Side-chain edits to a nanobody against an RNase H family protein

The starting design was a 122-residue nanobody (VHH) modelled against an RNase H family protein from Lactobacillaceae, lying across the target's strands and reaching onto a nearby helix. All structures and binding effects described here were computed, and none was measured.

Target sequence: MIKLYTDAGINTNQNIAAISYYIDDNENQYEHSENVKSESNHYLEFLALKKALEYLKDKHSNDILLIFTDSKILYDSINKNYAKSFQNILDEIMALLKDYPDYFIKEIRDKQNNHAHMLVHKQIYSKYK

Starting nanobody: QVQLQESGGGLVQPGGSLRLSCSASGSSISKYSMGWYRQALGKQRELVANIFTDGDTIYIDSVKGRFTISRDNAKNMVYLQMNSLKPEDTAVYFCNAENLFTPPWERLPNYWGQGTQVTVSS

The two are predicted to dock like this:
């Protein structure tokens, strides 16, 4: 089972945005963060998941994927396969998810997403100084 | 720190039922996400069901509607009720404990039981 944690954030005063993901496949742990173009917080949550799935596409093919997000909009959109304002990026996410035998998404609280949150926070503040 | 022991496996005919139990000792399971995994002969261990600390559950598609995972934190027990059993459910079943929601610097290792054999044969 692959455990995937994603997060995104924006410092609106400095116009600095970042995404992160943390992956634990029981053998190895992978982490990533990057600055991204400033968008709505909601869009950035979709973008974080899309980038994580793009990373995984060439590395894992037969494992069950368990996705953790603190974004209710992302959670609801994946479960319904519908996102009014974000349907284009949702369609890309759903296409990437088809490569998995099974996947699950769970909405979690910010305190439960500590590692991905720390990566975003560090990424934003390293750019800010 | 956590020791897990499965029981309740056995031989059963197709369509039958079994209830697996997982007894934990050493520490409370209340902070752990608890799972049942299975390993068929010559295959990799796969998830069957998981129950999170908040009581939410997930099941793989092949067991959905037939299997029910539950936990009793006061008794330090986890259960898997298996109904409408099929030959493809034949495997060794393992109990697992994970702490999924702690920071990486506080994360404890995953714990596994020894496994219990379930055989479904016509």
């Amino acid at each position: 089972m692959i455990k995937l944690y994603t997060d995104a954030g924006i410092n609106t005063n400095q116009n600095i945005a970042a995404i992160s993901y943390y992956i634990d496949d029981n053998e190895n742990q992978y982490e990533h963060s990057e600055n991204v173009k400033s968008e709505s917080n909601h869009y950035l949550e979709f973008l974080a998941l899309k980038k994580a799935l793009e990373y995984l596409k060439d590395k894992h093919s037969n494992d069950i994927l368990l996705i953790f997000t603190d974004s209710k909009i992302l959670y609801d959109s994946i479960n319904k396969n519908y996102a009014k304002s974000f349907q284009n990026i949702l369609d890309e996410i759903m296409a990437l998810l088809k490569d998995y035998p099974d996947y699950f998404i769970k909405e979690i609280r910010d305190k439960q997403n500590n590692h991905a949150h720390m990566l975003v926070h560090k990424q934003i503040y390293s750019k800010y100084k | 720190q956590v020791q897990l022991q499965e029981s309740g496996g056995g031989l059963v005919q197709p369509g039958g039922s079994l209830r697996l139990s997982c007894s934990a000792s050493g520490s409370s399971i209340s902070k752990y996400s608890m799972g049942w995994y299975r390993q068929a002969l010559g295959k990799q261990r796969e998830l069957v069901a998981n129950i999170f600390t908040d009581g939410d559950t997930i099941y793989i598609d092949s067991v959905k509607g037939r299997f029910t995972i539950s936990r009793d934190n006061a008794k330090n027990m986890v259960y898997l009720q298996m109904n409408s059993l099929k030959p493809e459910d034949t495997a060794v079943y393992f109990c697992n404990a994970e702490n999924l929601f702690t920071p990486p610097w506080e994360r404890l290792p995953n714990y596994w039981g020894q496994g219990t054999q379930v055989t479904v044969s016509s």

Residues are numbered sequentially along each chain, without an antibody numbering scheme. In the binder's CDR2, Phe52 rested against target Leu66, Phe68 and Lys106, Asp54 and Asp56 formed salt bridges with that lysine, and Ile58 lay on target Phe104. Framework Leu47 and Ile60 met target Ile64, while framework Asp61 sat against the like-charged target Asp102.

In CDR3, Glu98 paired with target Lys3. Binder Leu100 leaned on the same lysine and made a backbone hydrogen bond to target Tyr5, and binder Phe101 fitted against target Phe68, Ile108 and Gln112. The loop's Pro103, Pro104 and Trp105 followed the target helix at Asn114, His115 and Met118, respectively. Binder Arg107 formed a salt bridge with target Asp24, and binder Asn110 a hydrogen bond with target Asn26.

Variant 1. By the model's reckoning, E98R made a far weaker binder than the parent, here the starting design. In CDR3, Glu98 had formed a salt bridge with target Lys3, and with arginine there the nanobody could not be placed reliably. The charge reversal likely turned an attraction into a repulsion. The edit was dropped.

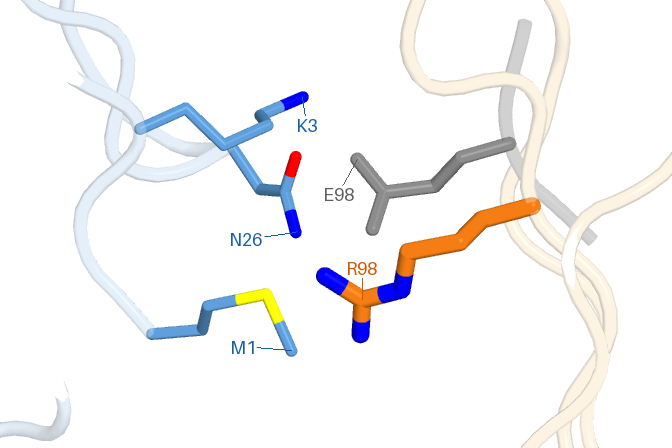
The E98R edit near target Met1, Lys3 and Asn26, with the old side chain in gray, the new one in orange and target residues in blue. Dashes in these pictures mark polar contacts in a single prediction; some don't hold up in repeat predictions, and the text doesn't count them.

Variant 2. For F101Y with L108P, both in CDR3, the predicted change in binding was a decrease. Binder Phe101 had lain against target Phe68, Ile108 and Gln112, whereas binder Leu108 had no regular partner. The variant's position was too uncertain to assign contacts. A hydroxyl may suit that largely nonpolar patch poorly, or proline may have distorted the loop. The effects were not separated, and neither edit was kept.

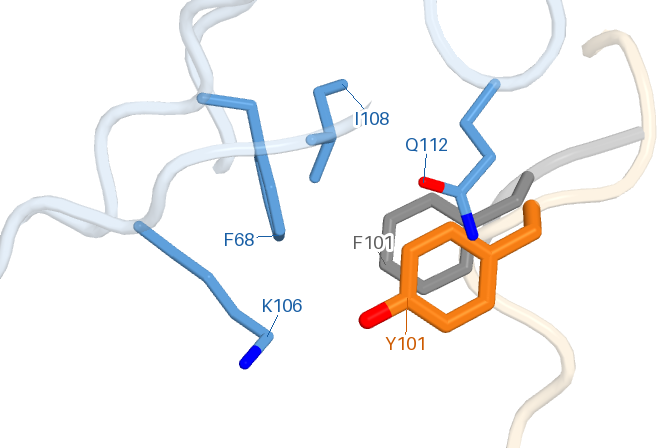
The F101Y edit with target Phe68, Lys106, Ile108 and Gln112.

Variant 3. S28I, in CDR1, probably improved binding, according to the prediction. Neither serine nor isoleucine made steady contact with the target, so the contacts did not explain the gain. This variant became the parent.

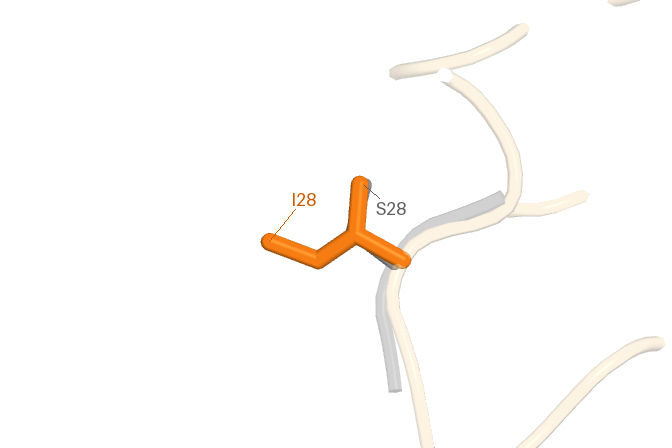
The S28I edit, with no target residue near enough to be drawn.

Variant 4. P103T was modelled as a much weaker binder than the parent. In CDR3, Pro103 had rested on target Asn114, and the threonine variant gave no dependable binding geometry. Proline restricts the backbone, so its ring may have held this stretch in a shape that suited the target helix. Pro103 stayed.

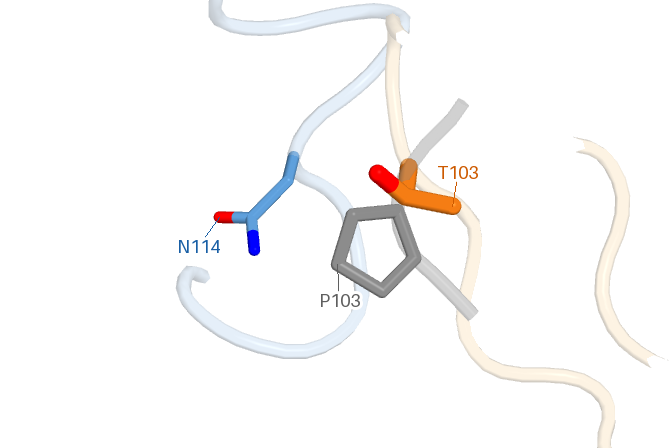
The P103T edit beside target Asn114.

Variant 5. For L108R, the computed change in binding was essentially none. Where the CDR3 leucine had made no lasting contact, arginine formed a hydrogen bond with target Tyr5 and a salt bridge with target Asp24. Binder Pro104 also reached target Asn114, but binder Glu98 now sat near the like charge of target Asp24. That repulsion, or the cost of stripping water from arginine, may have offset the new bonds. The parent was unchanged.

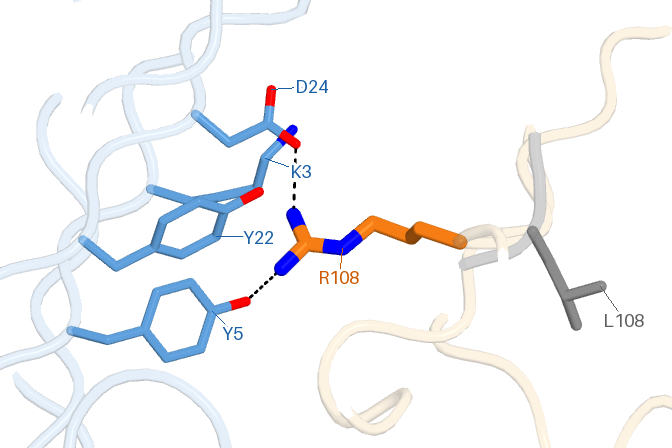
The L108R edit with target Lys3, Tyr5, Tyr22 and Asp24.

Variant 6. T102P, in CDR3, was predicted to strengthen binding. Threonine had no consistent target contact, and proline only grazed target Asn114. Its neighbours gained more: binder Phe101 reached target Tyr5 and binder Pro104 met target Asn114, although binder Glu98 came near target Asp24. Proline plausibly acted by shaping the loop so that nearby side chains seated better. T102P joined S28I in the parent.

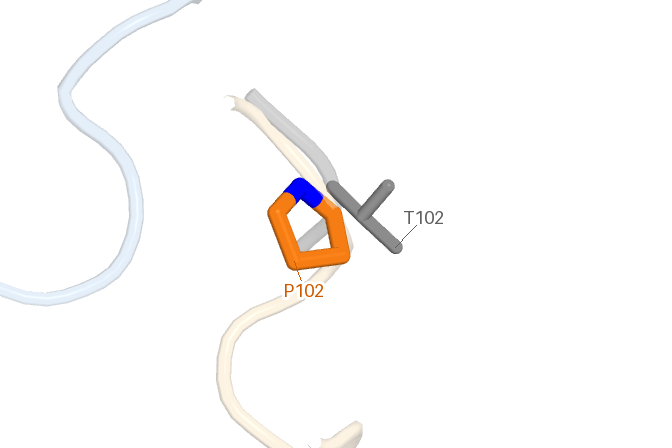
The T102P edit, with no target residue within drawing distance.

Variant 7. In the model, L108M bound about as well as the parent. Methionine lay along target Tyr5, Tyr22 and Asp24, none of which the CDR3 leucine had steadily engaged. Ordering a flexible side chain and covering an acid without pairing its charge may have cost as much as the packing returned. The edit was not carried forward.

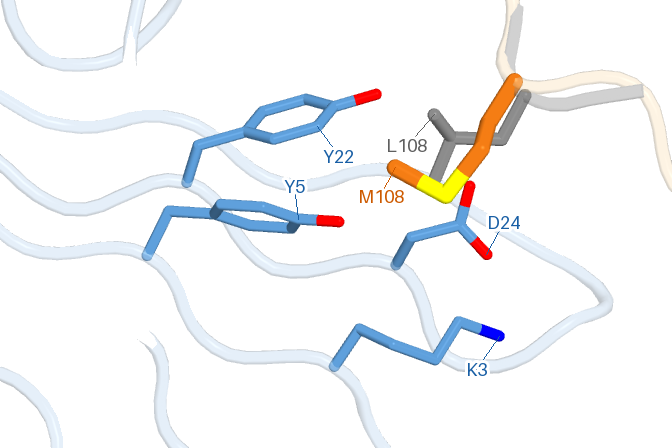
The L108M edit with target Lys3, Tyr5, Tyr22 and Asp24.

Variant 8. For F52D, in CDR2, predicted binding went down. The ring had covered target Leu66, Phe68 and Lys106, whereas aspartate made only a salt bridge to the lysine, and binder Asp54 lost its own. The framework contacts shifted too: binder Leu47 left target Ile64 for Met1, binder Asn50 also met Met1, and binder Tyr37 hydrogen-bonded to target Asn26. The new acid apparently displaced an existing pairing while giving up hydrophobic contact. Phe52 stayed.

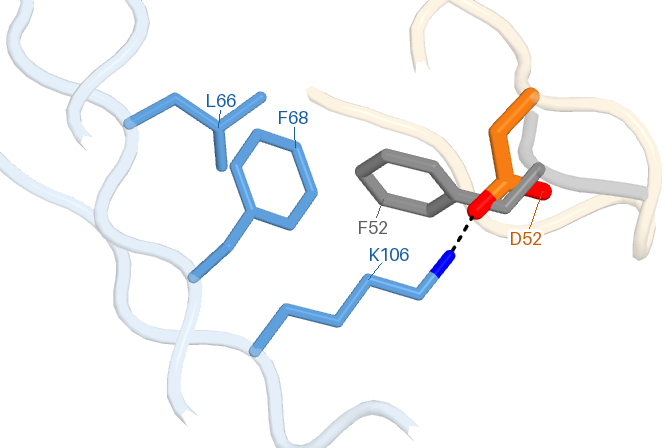
The F52D edit with target Leu66, Phe68 and Lys106.

Variant 9. I58N with P102M was expected to impair binding severely. In CDR2, Ile58 had lain on target Phe104, and in CDR3, Pro102 had brushed target Asn114. No trustworthy placement emerged for the variant. A polar amide facing an aromatic ring, a loosened loop, or both could account for the loss. Both edits were dropped.

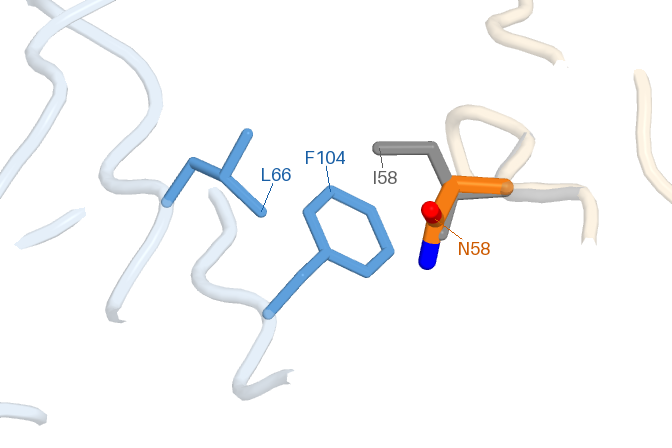
The I58N edit near target Leu66 and Phe104, with the variant laid onto the parent's pose.

Variant 10. By the model's estimate, F101L with L108F gave a weaker binder than the parent. In CDR3, Leu101 kept target Ile108 and Gln112 but lost the rings of target Tyr5 and Phe68. The new binder Phe108 met target Tyr5, Tyr22 and His115, where leucine had held nothing, and binder Pro102 gained a backbone hydrogen bond to target Asn114. Lost aromatic packing may have outweighed these additions, though neither edit was tried alone. Neither was kept.

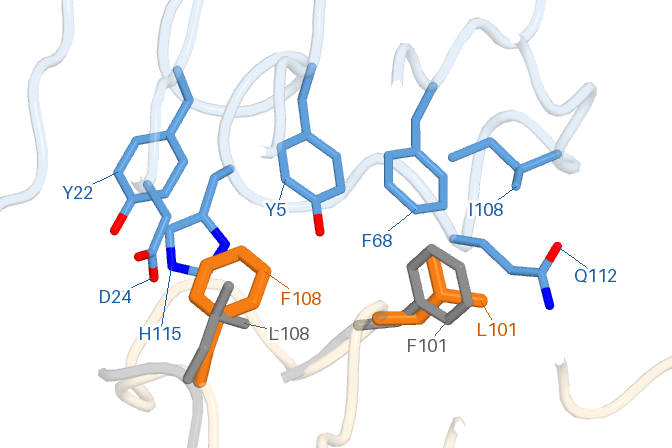
The F101L and L108F edits with target Tyr5, Tyr22, Phe68, Ile108, Gln112 and His115.

Variant 11. For L100S with R107S, both in CDR3, the computed change in binding was a large decrease. Binder Leu100 had pressed against target Lys3 and Phe68, with a backbone hydrogen bond to target Tyr5. In this parent, binder Arg107 lay against target Gln29. The variant could not be positioned with confidence. Serine was probably too small to replace the lost packing, but each edit's share remained unknown. The parent stood.

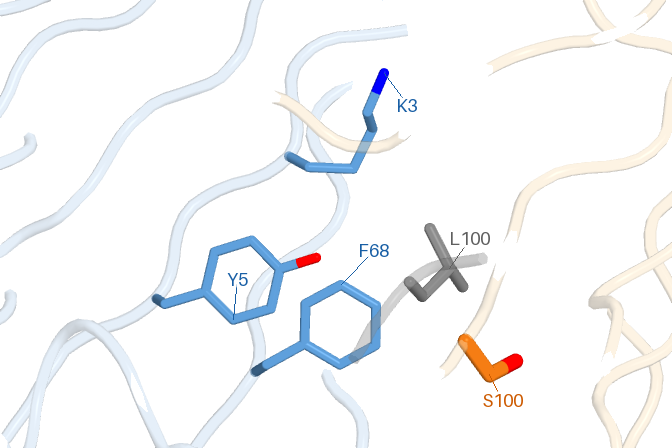
The L100S edit near target Lys3, Tyr5 and Phe68, with the variant superposed on the parent's pose.

Variant 12. P102R probably impaired binding, going by the prediction. The CDR3 proline had only skimmed target Asn114. Arginine extended to target Tyr22, Asp24 and Gln29 as well, but all its contacts were marginal, and binder Phe101 lost target Tyr5. This fitted the idea that backbone shape mattered more here than reach. Pro102 stayed.

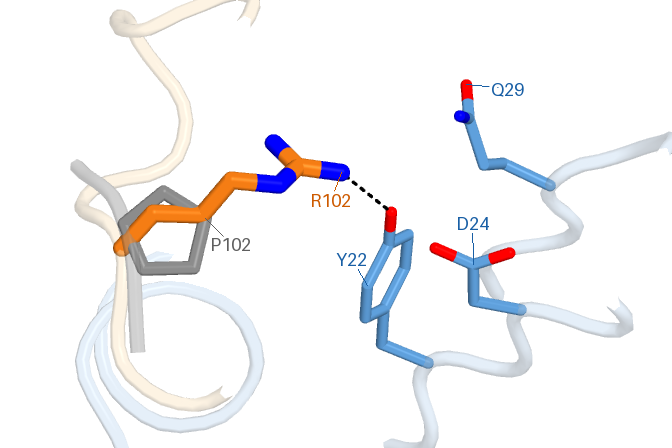
The P102R edit with target Tyr22, Asp24 and Gln29.

Variant 13. F52E came out of the calculation as a weaker binder than the parent. Unlike the CDR2 phenylalanine, glutamate missed target Phe68 and only brushed target Leu66 and Lys106. Binder Asp54 lost its salt bridge to that lysine and binder Pro104 left target His115, while binder Ile60 regained target Ile64. As with aspartate, an acid seemed a poor match for this hydrophobic patch despite the nearby positive charge. The edit was dropped.

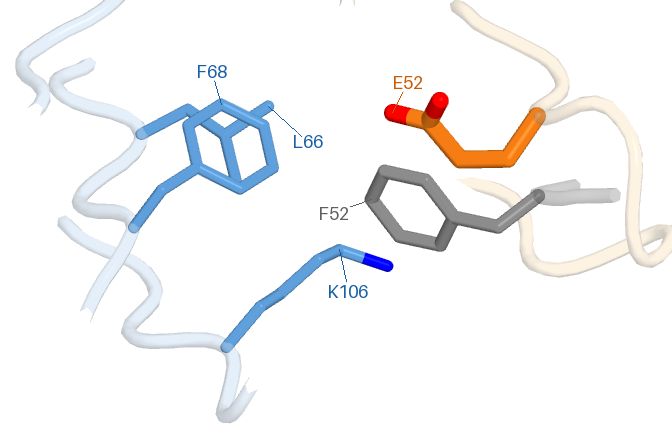
The F52E edit with target Leu66, Phe68 and Lys106.

Variant 14. For P102V, the predicted effect on binding was a decrease. Valine grazed target Asn114 much as proline had, but elsewhere in CDR3, Leu100 lost target Phe68 and Phe101 lost target Tyr5. A nonpolar side chain of similar size thus did not substitute for proline, which again suggested a role for its backbone constraint. The parent was retained.

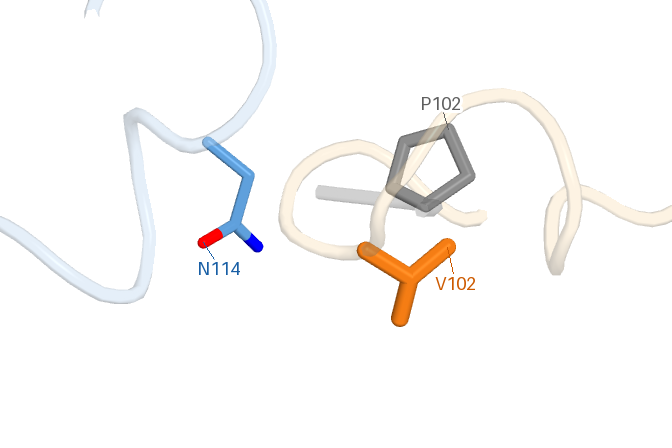
The P102V edit beside target Asn114.

Variant 15. W105Y with L108R, both in CDR3, was predicted to improve binding greatly. In this parent, neither Trp105 nor Leu108 had a stable target contact. Tyr105 hydrogen-bonded to target Glu31 and nestled against it and target His115 and Met118. Arg108 hydrogen-bonded to target Tyr5 and lay against target Asp24 in a salt bridge, and binder Glu98 was no longer close to that aspartate. Each new side chain offered a donor group to a target acid. L108R alone had been neutral on an earlier parent, so the gain may have needed the tyrosine, Pro102 or both, but W105Y was never isolated. Both edits entered the parent.

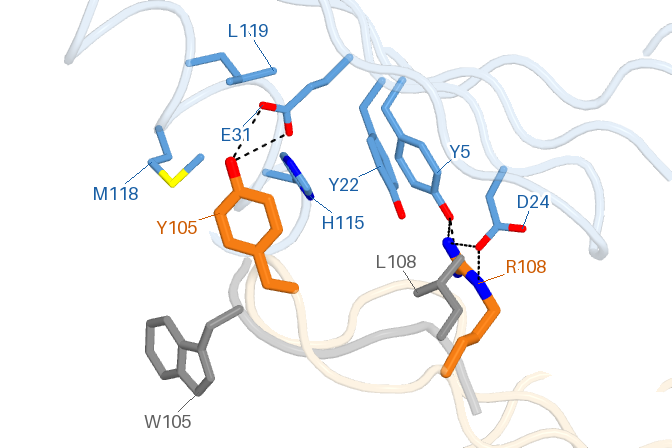
The W105Y and L108R edits with target Tyr5, Tyr22, Asp24, Glu31, His115, Met118 and Leu119.

Variant 16. As modelled, F101L with P104L bound far more weakly than the parent. In CDR3, Leu101 again kept target Ile108 and Gln112 while losing target Tyr5 and Phe68. Binder Leu104 kept the proline's contacts with target Asn114 and Met118 but not His115, and binder Tyr105 came away from target Glu31 and His115. The loop seemed to have loosened from both strands and helix, though the loss could not be assigned to either edit. Both were dropped.

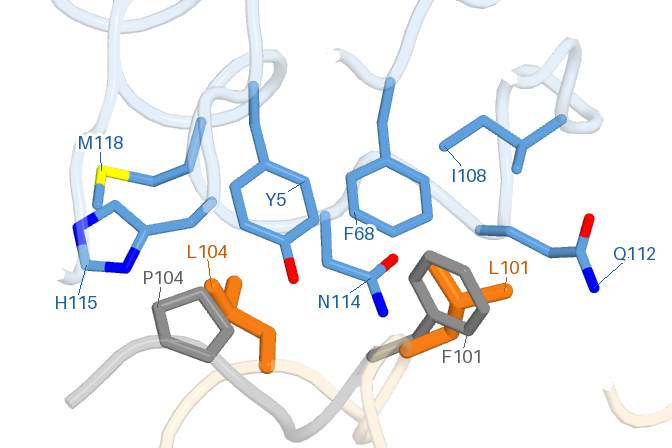
The F101L and P104L edits with target Tyr5, Phe68, Ile108, Gln112, Asn114, His115 and Met118.

Variant 17. For D56F with R108N, computed binding fell steeply. In CDR2, phenylalanine replaced the salt bridge to target Lys106 with a glancing contact. In CDR3, Asn108 still hydrogen-bonded to target Tyr5 and lay against target Asp24, but a backbone hydrogen bond took the salt bridge's place. Binder Glu98 pressed on target Lys3 and again neared target Asp24, binder Arg107 bonded to the backbone of target Glu27, and binder Tyr105 lost its hydrogen bond to target Glu31. Lost charge pairing at either edited site was a likely cause. Neither edit was kept.

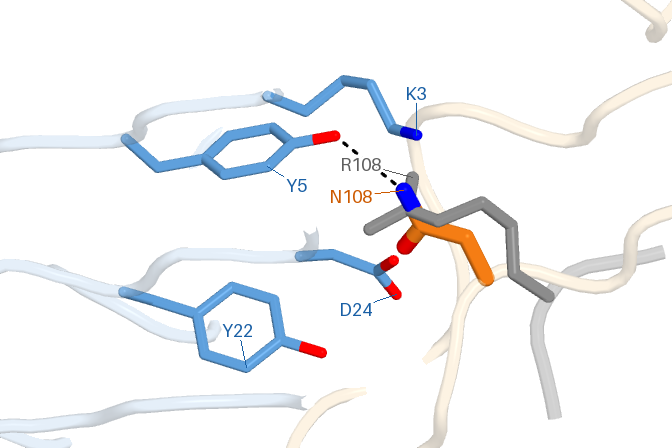
The R108N edit with target Lys3, Tyr5, Tyr22 and Asp24.

The best design overall was variant 15, carrying S28I, T102P, W105Y and L108R. It was predicted to bind far better than the starting design, and its interface was modelled with confidence.

Final nanobody: QVQLQESGGGLVQPGGSLRLSCSASGSIISKYSMGWYRQALGKQRELVANIFTDGDTIYIDSVKGRFTISRDNAKNMVYLQMNSLKPEDTAVYFCNAENLFPPPYERRPNYWGQGTQVTVSS

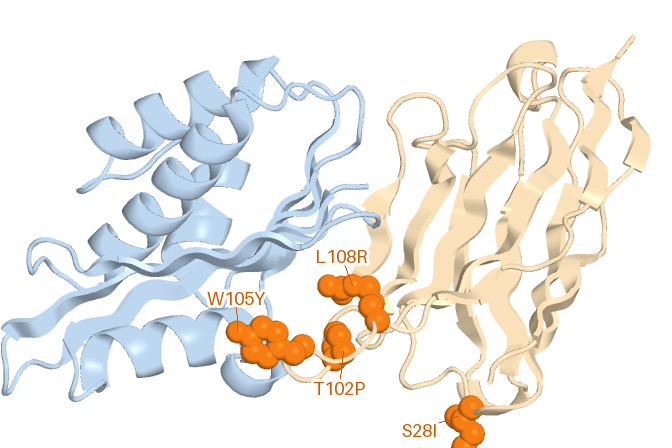
The whole final complex, with the target in pale blue, the binder in pale orange and the side chains that differ from the start as orange spheres.

Against this target, the predictions favored hydrophobic cover for the strands, with matched charges around it. Binder Phe52, Leu100 and Phe101 gathered around target Phe68, with binder Ile58 on target Phe104 and binder Leu47 on target Ile64. The preferred charges were an acid at binder position 98 for target Lys3, acids at 54 and 56 for target Lys106, and arginine at 108 for target Asp24. That arginine featured in a gain only alongside binder Tyr105, which linked target Glu31 to the helix. The predictions also favored prolines at binder positions 102 and 103, probably for loop shape, and isoleucine at 28 for no evident reason. Support for binder Asp56, Ile58, Leu100, Phe101 and Pro104 came from contacts and paired edits only, and Leu47 and Asp54 were never varied.

The predictions disfavored reversing the charge at binder position 98, placing an acid at 52, and replacing the CDR3 prolines. Variants that altered binder Phe101 or made Ile58 or Leu100 polar also fared poorly. Extra contacts at binder position 108 were not enough by themselves to raise predicted binding.